# Nanobody substitutions against a TubC docking domain

The target, a TubC N-terminal docking domain-containing protein from Comamonadaceae, presents a chemically mixed site. Arginine and lysine side chains surround nonpolar patches and an exposed strand edge. A binder has to accommodate positive charge, nonpolar surface and backbone hydrogen-bonding groups within a small area.

Target sequence: MTPESILELLWAQGFTVCLVERYRLAVSPASTLQDSQRELLRANKAAIVAALREADSIIADLLKAAMLACDHHGDNPAAREAMCADCLATPPHLRADLLAHFKQTYRGQA

Starting nanobody: QVQLVESGGGLVQAGGSLRLSCAASGSIGSDNEMGWYRQAPGKQRELVAAIDDDDIETYADSVKGRFTLSRDNAKNTVYLQMNSLKPEDTAVYYCNVKDDGDYWGQGTQVTVSS

Predicted starting complex, target first:
Amino acid sequence: MTPESILELLWAQGFTVCLVERYRLAVSPASTLQDSQRELLRANKAAIVAALREADSIIADLLKAAMLACDHHGDNPAAREAMCADCLATPPHLRADLLAHFKQTYRGQA
Amino acid sequence: QVQLVESGGGLVQAGGSLRLSCAASGSIGSDNEMGWYRQAPGKQRELVAAIDDDDIETYADSVKGRFTLSRDNAKNTVYLQMNSLKPEDTAVYYCNVKDDGDYWGQGTQVTVSS
Repeated sequence: MTPESILELLWAQGFTVCLVERYRLAVSPASTLQDSQRELLRANKAAIVAALREADSIIADLLKAAMLACDHHGDNPAAREAMCADCLATPPHLRADLLAHFKQTYRGQA
Repeated sequence: QVQLVESGGGLVQAGGSLRLSCAASGSIGSDNEMGWYRQAPGKQRELVAAIDDDDIETYADSVKGRFTLSRDNAKNTVYLQMNSLKPEDTAVYYCNVKDDGDYWGQGTQVTVSS
């Protein structure tokens, strides 16, 4: 399995997976995490960490693209704050697709 | 035989911070998990945070983003940094170490006033 498909699987099962200090995995909720899900994380830890680091690296570009979209629509400050929150709430494995969507939809527009 | 010494509990106002420490003495197996549970009056004990031997951390949803677990392997010590504390975090917090055995601290009271 790819690290993105593992992240998608866990996300669909109700889990959040993130980085601590750029190299450790943190998973929640702890109460419903099963042994098979723990083993999946253990067996693929390095690949998942690398994918999450990549997802972190594109956050600035994602927020910039989202603000350009807000500029196009003339959004007020409250709507812009909501857009930022939505971008930051986007699961790591979906951030690249969202960035590509913004770039395609608002291509060539300032 | 593993002995656990907890410290760092206390009374704090809502929005405040506390840092819990748990030092394990004795021999701990290489395949271990260290962490914190809590029990509020009239409730079942719940897992708050744990870290395994591959440094994979798990958190209760109610504390994610506010609590941070860390471990000093040289000292066999696990820490729980608790930020943005809420009255709902009021509980006795228990250190736990699992290897072939399952070891518990005596508990430390954390009280968060509004």

Numbering runs sequentially along each chain and follows no antibody scheme. All structures and changes in binding described here are computed predictions, not measurements.

The nanobody binds mainly through CDR2 in the starting model. Its E57 and Y59 pair backbone to backbone with target L25, V27 and A30, along the strand and just beyond it. Binder D52, D54 and I56 face the target helix bearing L41, R42 and K45, while E33 in CDR1 forms a salt bridge with target R38.

Each step makes one substitution in the template, the best design so far, and is judged against it. Every substituted position lies in the binder's CDR2.

## 1. E57→L

With E57→L, predicted affinity rises, and this design becomes the template. Leucine keeps the glutamate's backbone pairing and its contacts with target V20 and A26, but lies against target R24 instead of forming a salt bridge. Binder D55 takes over that bridge, and binder I51 also meets R24. A nonpolar side chain plausibly suits this patch when a neighbour can answer the arginine's charge.

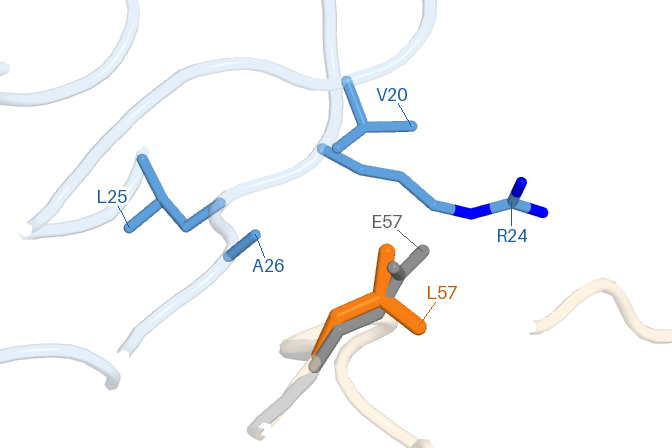
E57→L beside target V20, R24, L25 and A26, with the old side chain gray, the new one orange and target residues blue. Here and below, any dashes link polar atoms that lie close in one sampled model; the description keeps to bonds found in a majority of the models.

## 2. L57→Y

L57→Y is predicted to bind more weakly. The model cannot place this variant reliably, so there are no new contacts to compare. The rigid ring may be too bulky for the space that leucine occupies among target V20, R24 and A26.

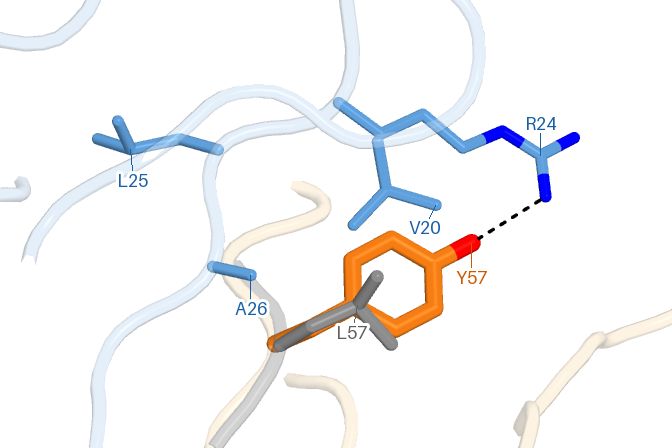
L57→Y with target V20, R24, L25 and A26.

## 3. D53→S

After D53→S, predicted binding is essentially unchanged, and the template keeps aspartate. Neither side chain makes a lasting contact with the target, which probably explains why this charge is dispensable.

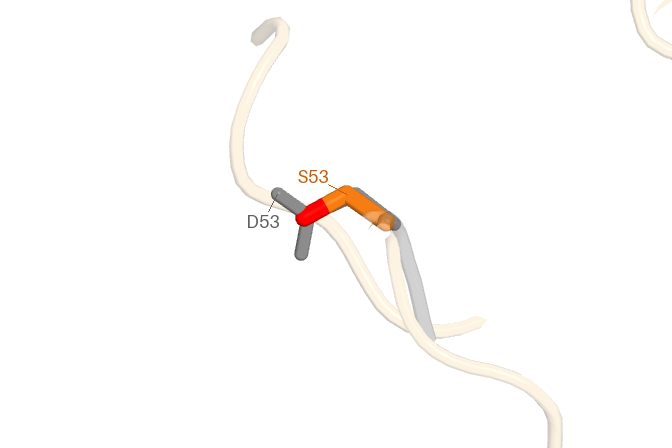
D53→S, with no target residue near enough to draw.

## 4. D55→W

The predicted effect of D55→W is strongly negative. Aspartate rests against target R24 and forms a salt bridge with it, whereas the tryptophan variant has no dependable pose. Losing the charge partner and adding a large ring could both contribute.

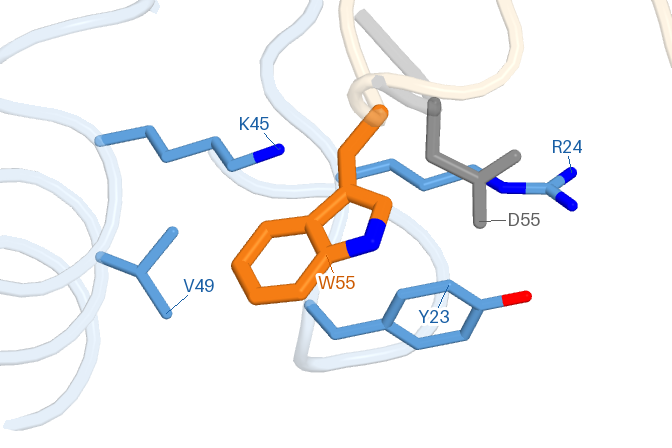
D55→W with target Y23, R24, K45 and V49.

## 5. D52→T

D52→T makes the nanobody much less likely to bind, by the model. Threonine is neutral and cannot replace the aspartate's salt bridge with target R42. That loss is a likely cause, although the variant's placement is too uncertain to confirm it.

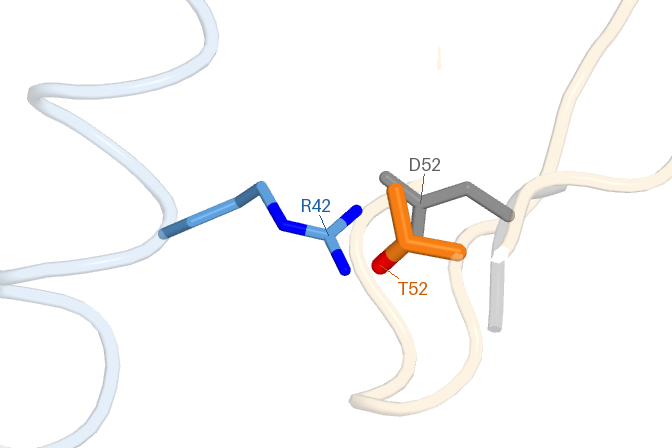
D52→T with target R42.

## 6. I56→Q

Predicted affinity falls sharply with I56→Q. Isoleucine nestles against target L41 and R42, and no trustworthy arrangement emerges for glutamine. A polar amide is presumably a poor cover for a leucine and the hydrocarbon stem of an arginine.

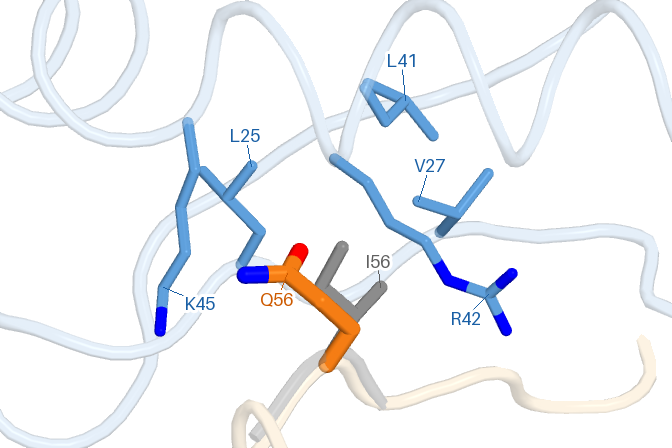
I56→Q laid onto the earlier design's pose, with target L25, V27, L41, R42 and K45.

## 7. Y59→E

Y59→E reduces predicted binding. Tyrosine lies on target A26 while its backbone bonds to target V27 and A30. The variant's pose is unresolved, but glutamate may be a poor match for this uncharged spot, despite the positive charges elsewhere in the site.

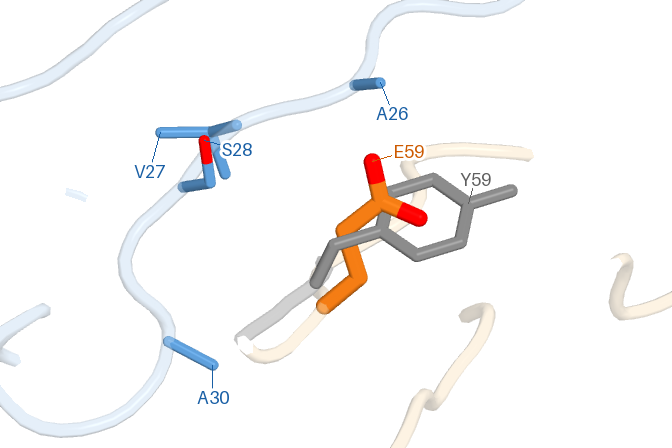
Y59→E with target A26, V27, S28 and A30.

## 8. Y59→K

The Y59→K variant is predicted to bind far more weakly, and it too lacks a reliable pose. Since both charges fare badly, the shared problem may be replacing the ring over target A26 with a flexible, charged chain. Lysine may also be repelled by the target's basic residues.

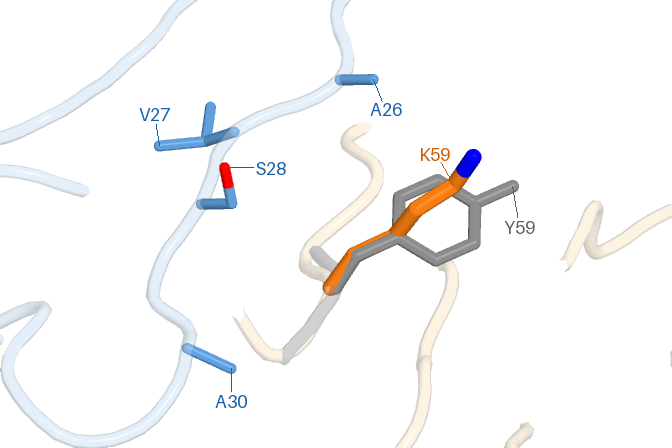
Y59→K superimposed on the earlier design's pose, with target A26, V27, S28 and A30.

## 9. D52→Q

For D52→Q the predicted effect is negative, though milder than for threonine. The model gives no firm placement. Glutamine can make hydrogen bonds but, like threonine, offers target R42 no opposing charge, which suggests that polarity alone is insufficient here.

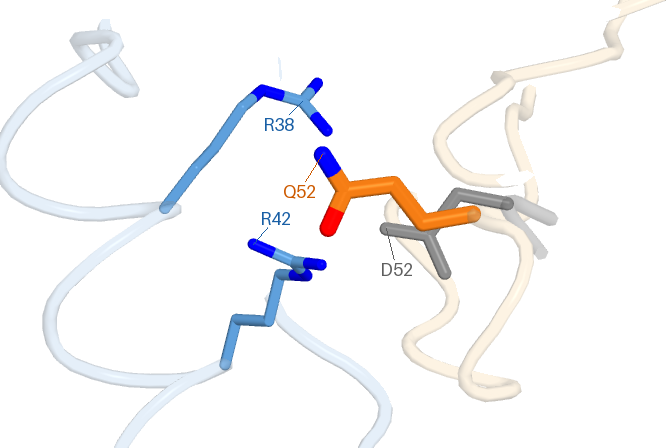
D52→Q with target R38 and R42.

## 10. D54→N

D54→N leaves predicted binding about the same, so aspartate stays. Asparagine gives up the salt bridge with target R42 but still touches it, and the backbone hydrogen bond with target K45 survives. With binder D52 available to pair with R42, the charge at 54 appears to add little.

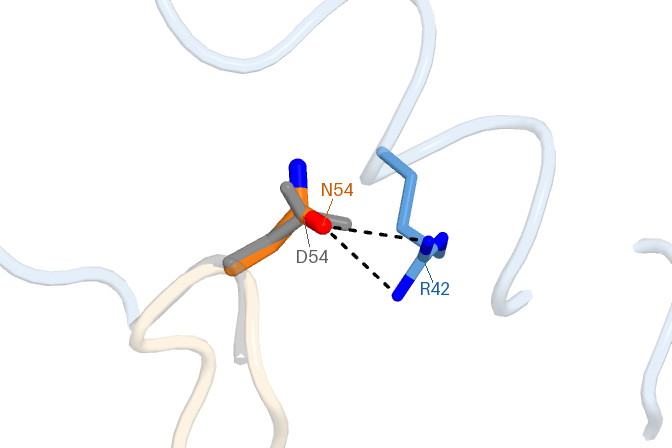
D54→N with target R42.

## 11. T58→A

Predicted binding is improved by T58→A, which joins L57 in the template. Threonine contacts target A30 and, in the outgoing template, hydrogen-bonds to target R38. Alanine keeps only the A30 contact, and binder I51 and D55 stop packing against target R24. These losses do not explain the gain; perhaps a small, nonpolar side chain simply fits more easily.

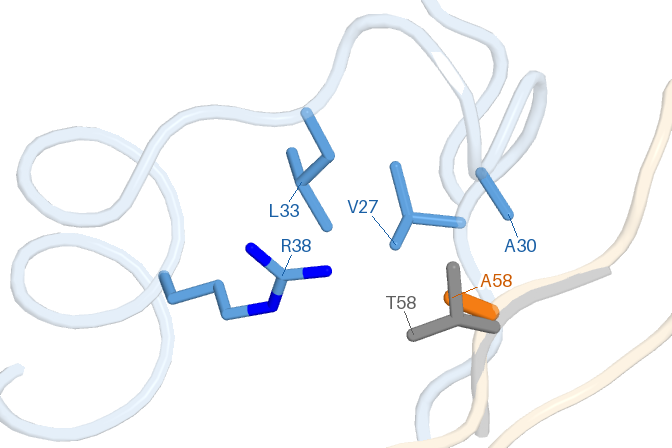
T58→A with target V27, A30, L33 and R38.

## 12. L57→E

The reversion L57→E leaves predicted affinity roughly level, and the template retains leucine. Glutamate regains its salt bridge with target R24 as binder D55 loses its own. Backbone pairing and contact with target A26 persist, while contact with target V20 disappears. With A58 present, the two ways of engaging R24 seem comparable, so leucine's advantage in step 1 may depend on its surroundings.

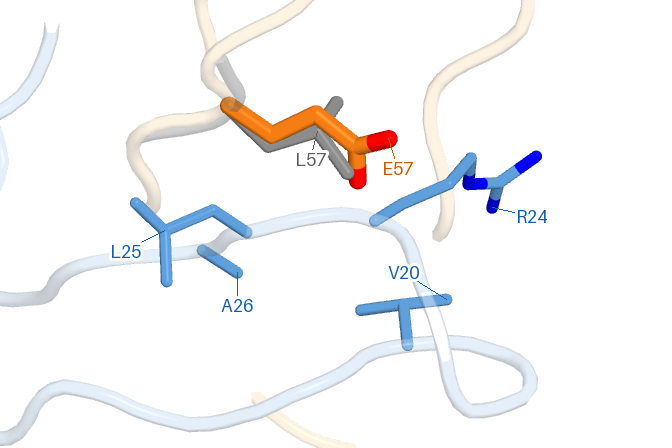
L57→E with target V20, R24, L25 and A26.

## 13. Y59→F

With Y59→F the nanobody is predicted to bind more tightly, and the substitution is carried forward. Phenylalanine preserves the contact with target A26 and the backbone bonds to target V27 and A30. Elsewhere, binder I56 now reaches target K45, and framework L69 gains a backbone hydrogen bond with target R24. The hydroxyl appears unnecessary, and removing it may let the interface settle more closely.

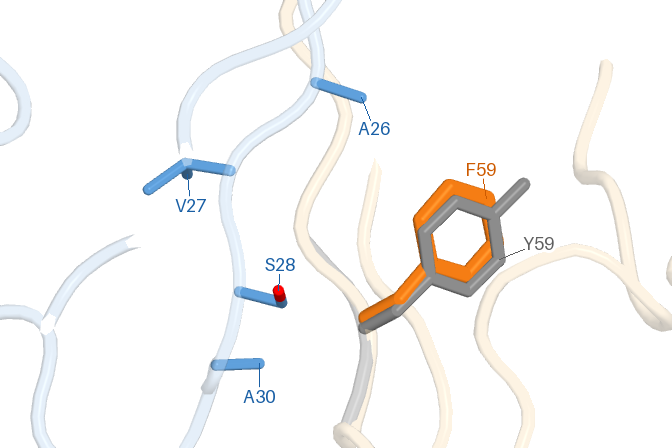
Y59→F with target A26, V27, S28 and A30.

## 14. I56→T

I56→T greatly reduces predicted binding. Threonine touches target L25 but loses isoleucine's hold on target L41, R42 and K45, and a new salt bridge from binder D53 to R42 does not compensate. Threonine is branched like isoleucine, but smaller and polar. Together with glutamine, it points to a need for hydrophobic bulk.

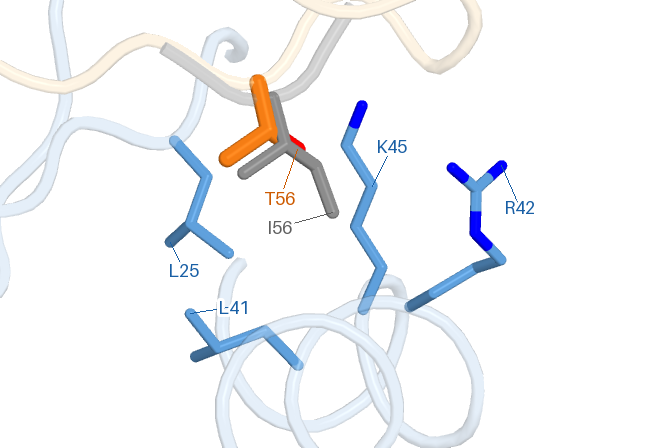
I56→T with target L25, L41, R42 and K45.

## 15. D55→P

D55→P is much less likely to bind, by the model. The salt bridge with target R24 gives way to a backbone hydrogen bond with target K45, which binder I56 no longer touches. Binder D53 and D54 gain salt bridges with target R42 and K45, respectively, to no avail. Like tryptophan, proline removes R24's charge partner, and it may also distort the loop.

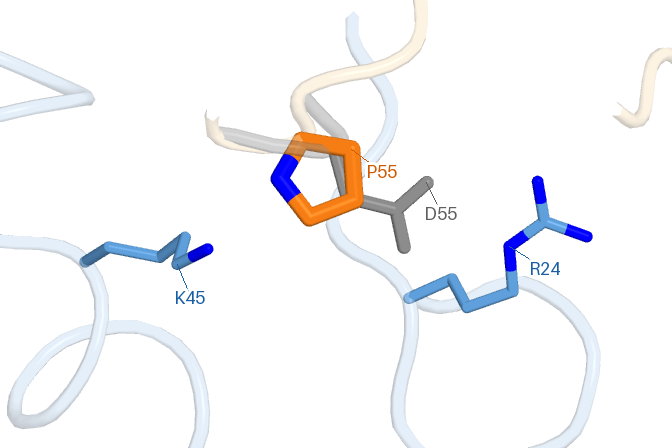
D55→P with target R24 and K45.

## 16. A58→D

Predicted affinity falls steeply with A58→D. Aspartate keeps the contact with target A30 and adds hydrogen bonds to that residue's backbone and to target S28. Binder I56 and T68 newly touch target V27 and E21, respectively. However, binder D52 and I56 both lose target R42, and binder L47 leaves A30. A carboxylate here seems to shift the nanobody away from more valuable contacts.

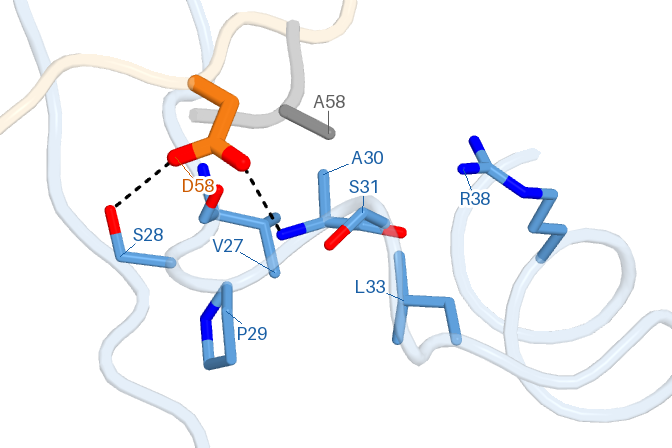
A58→D with target V27, S28, P29, A30, S31, L33 and R38.

## The final design

The best design overall is the template from step 13, which combines E57→L, T58→A and Y59→F. It is predicted to bind far more tightly than the starting nanobody, although confidence in its modelled interface is only moderate.

Final nanobody: QVQLVESGGGLVQAGGSLRLSCAASGSIGSDNEMGWYRQAPGKQRELVAAIDDDDILAFADSVKGRFTLSRDNAKNTVYLQMNSLKPEDTAVYYCNVKDDGDYWGQGTQVTVSS

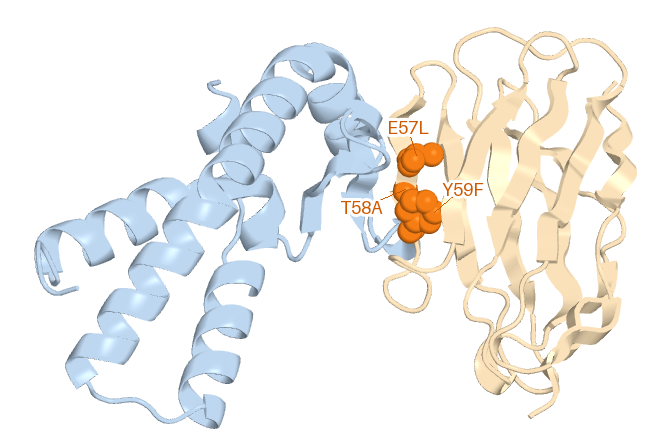
The whole final complex, with the target pale blue, the binder pale orange and side chains that differ from the start as orange spheres.

## What this target wants from a binder

The predictions favor a CDR2 that pairs its backbone with the target strand through positions 57 and 59 and is largely nonpolar from 56 to 59. They favor isoleucine at 56 against the target helix, a small alanine at 58 beside target A30, and phenylalanine at 59 over target A26. Position 57 takes leucine, or glutamate about equally well in the A58 design where it was retested.

Negative charge is favored at particular places: binder D52 opposite target R42, and binder D55 opposite target R24. The charges at 53 and 54 each appear dispensable. Binder E33, L47, D61, K64 and L69 also touch the target, but their importance is untested.

The models argue against neutral replacements at 52, tryptophan or proline at 55, polar residues at 56, tyrosine at 57, aspartate at 58 and either charge at 59. Extra salt bridges and hydrogen bonds do not rescue predicted binding in the variants that disturb the packing of I56 against the helix.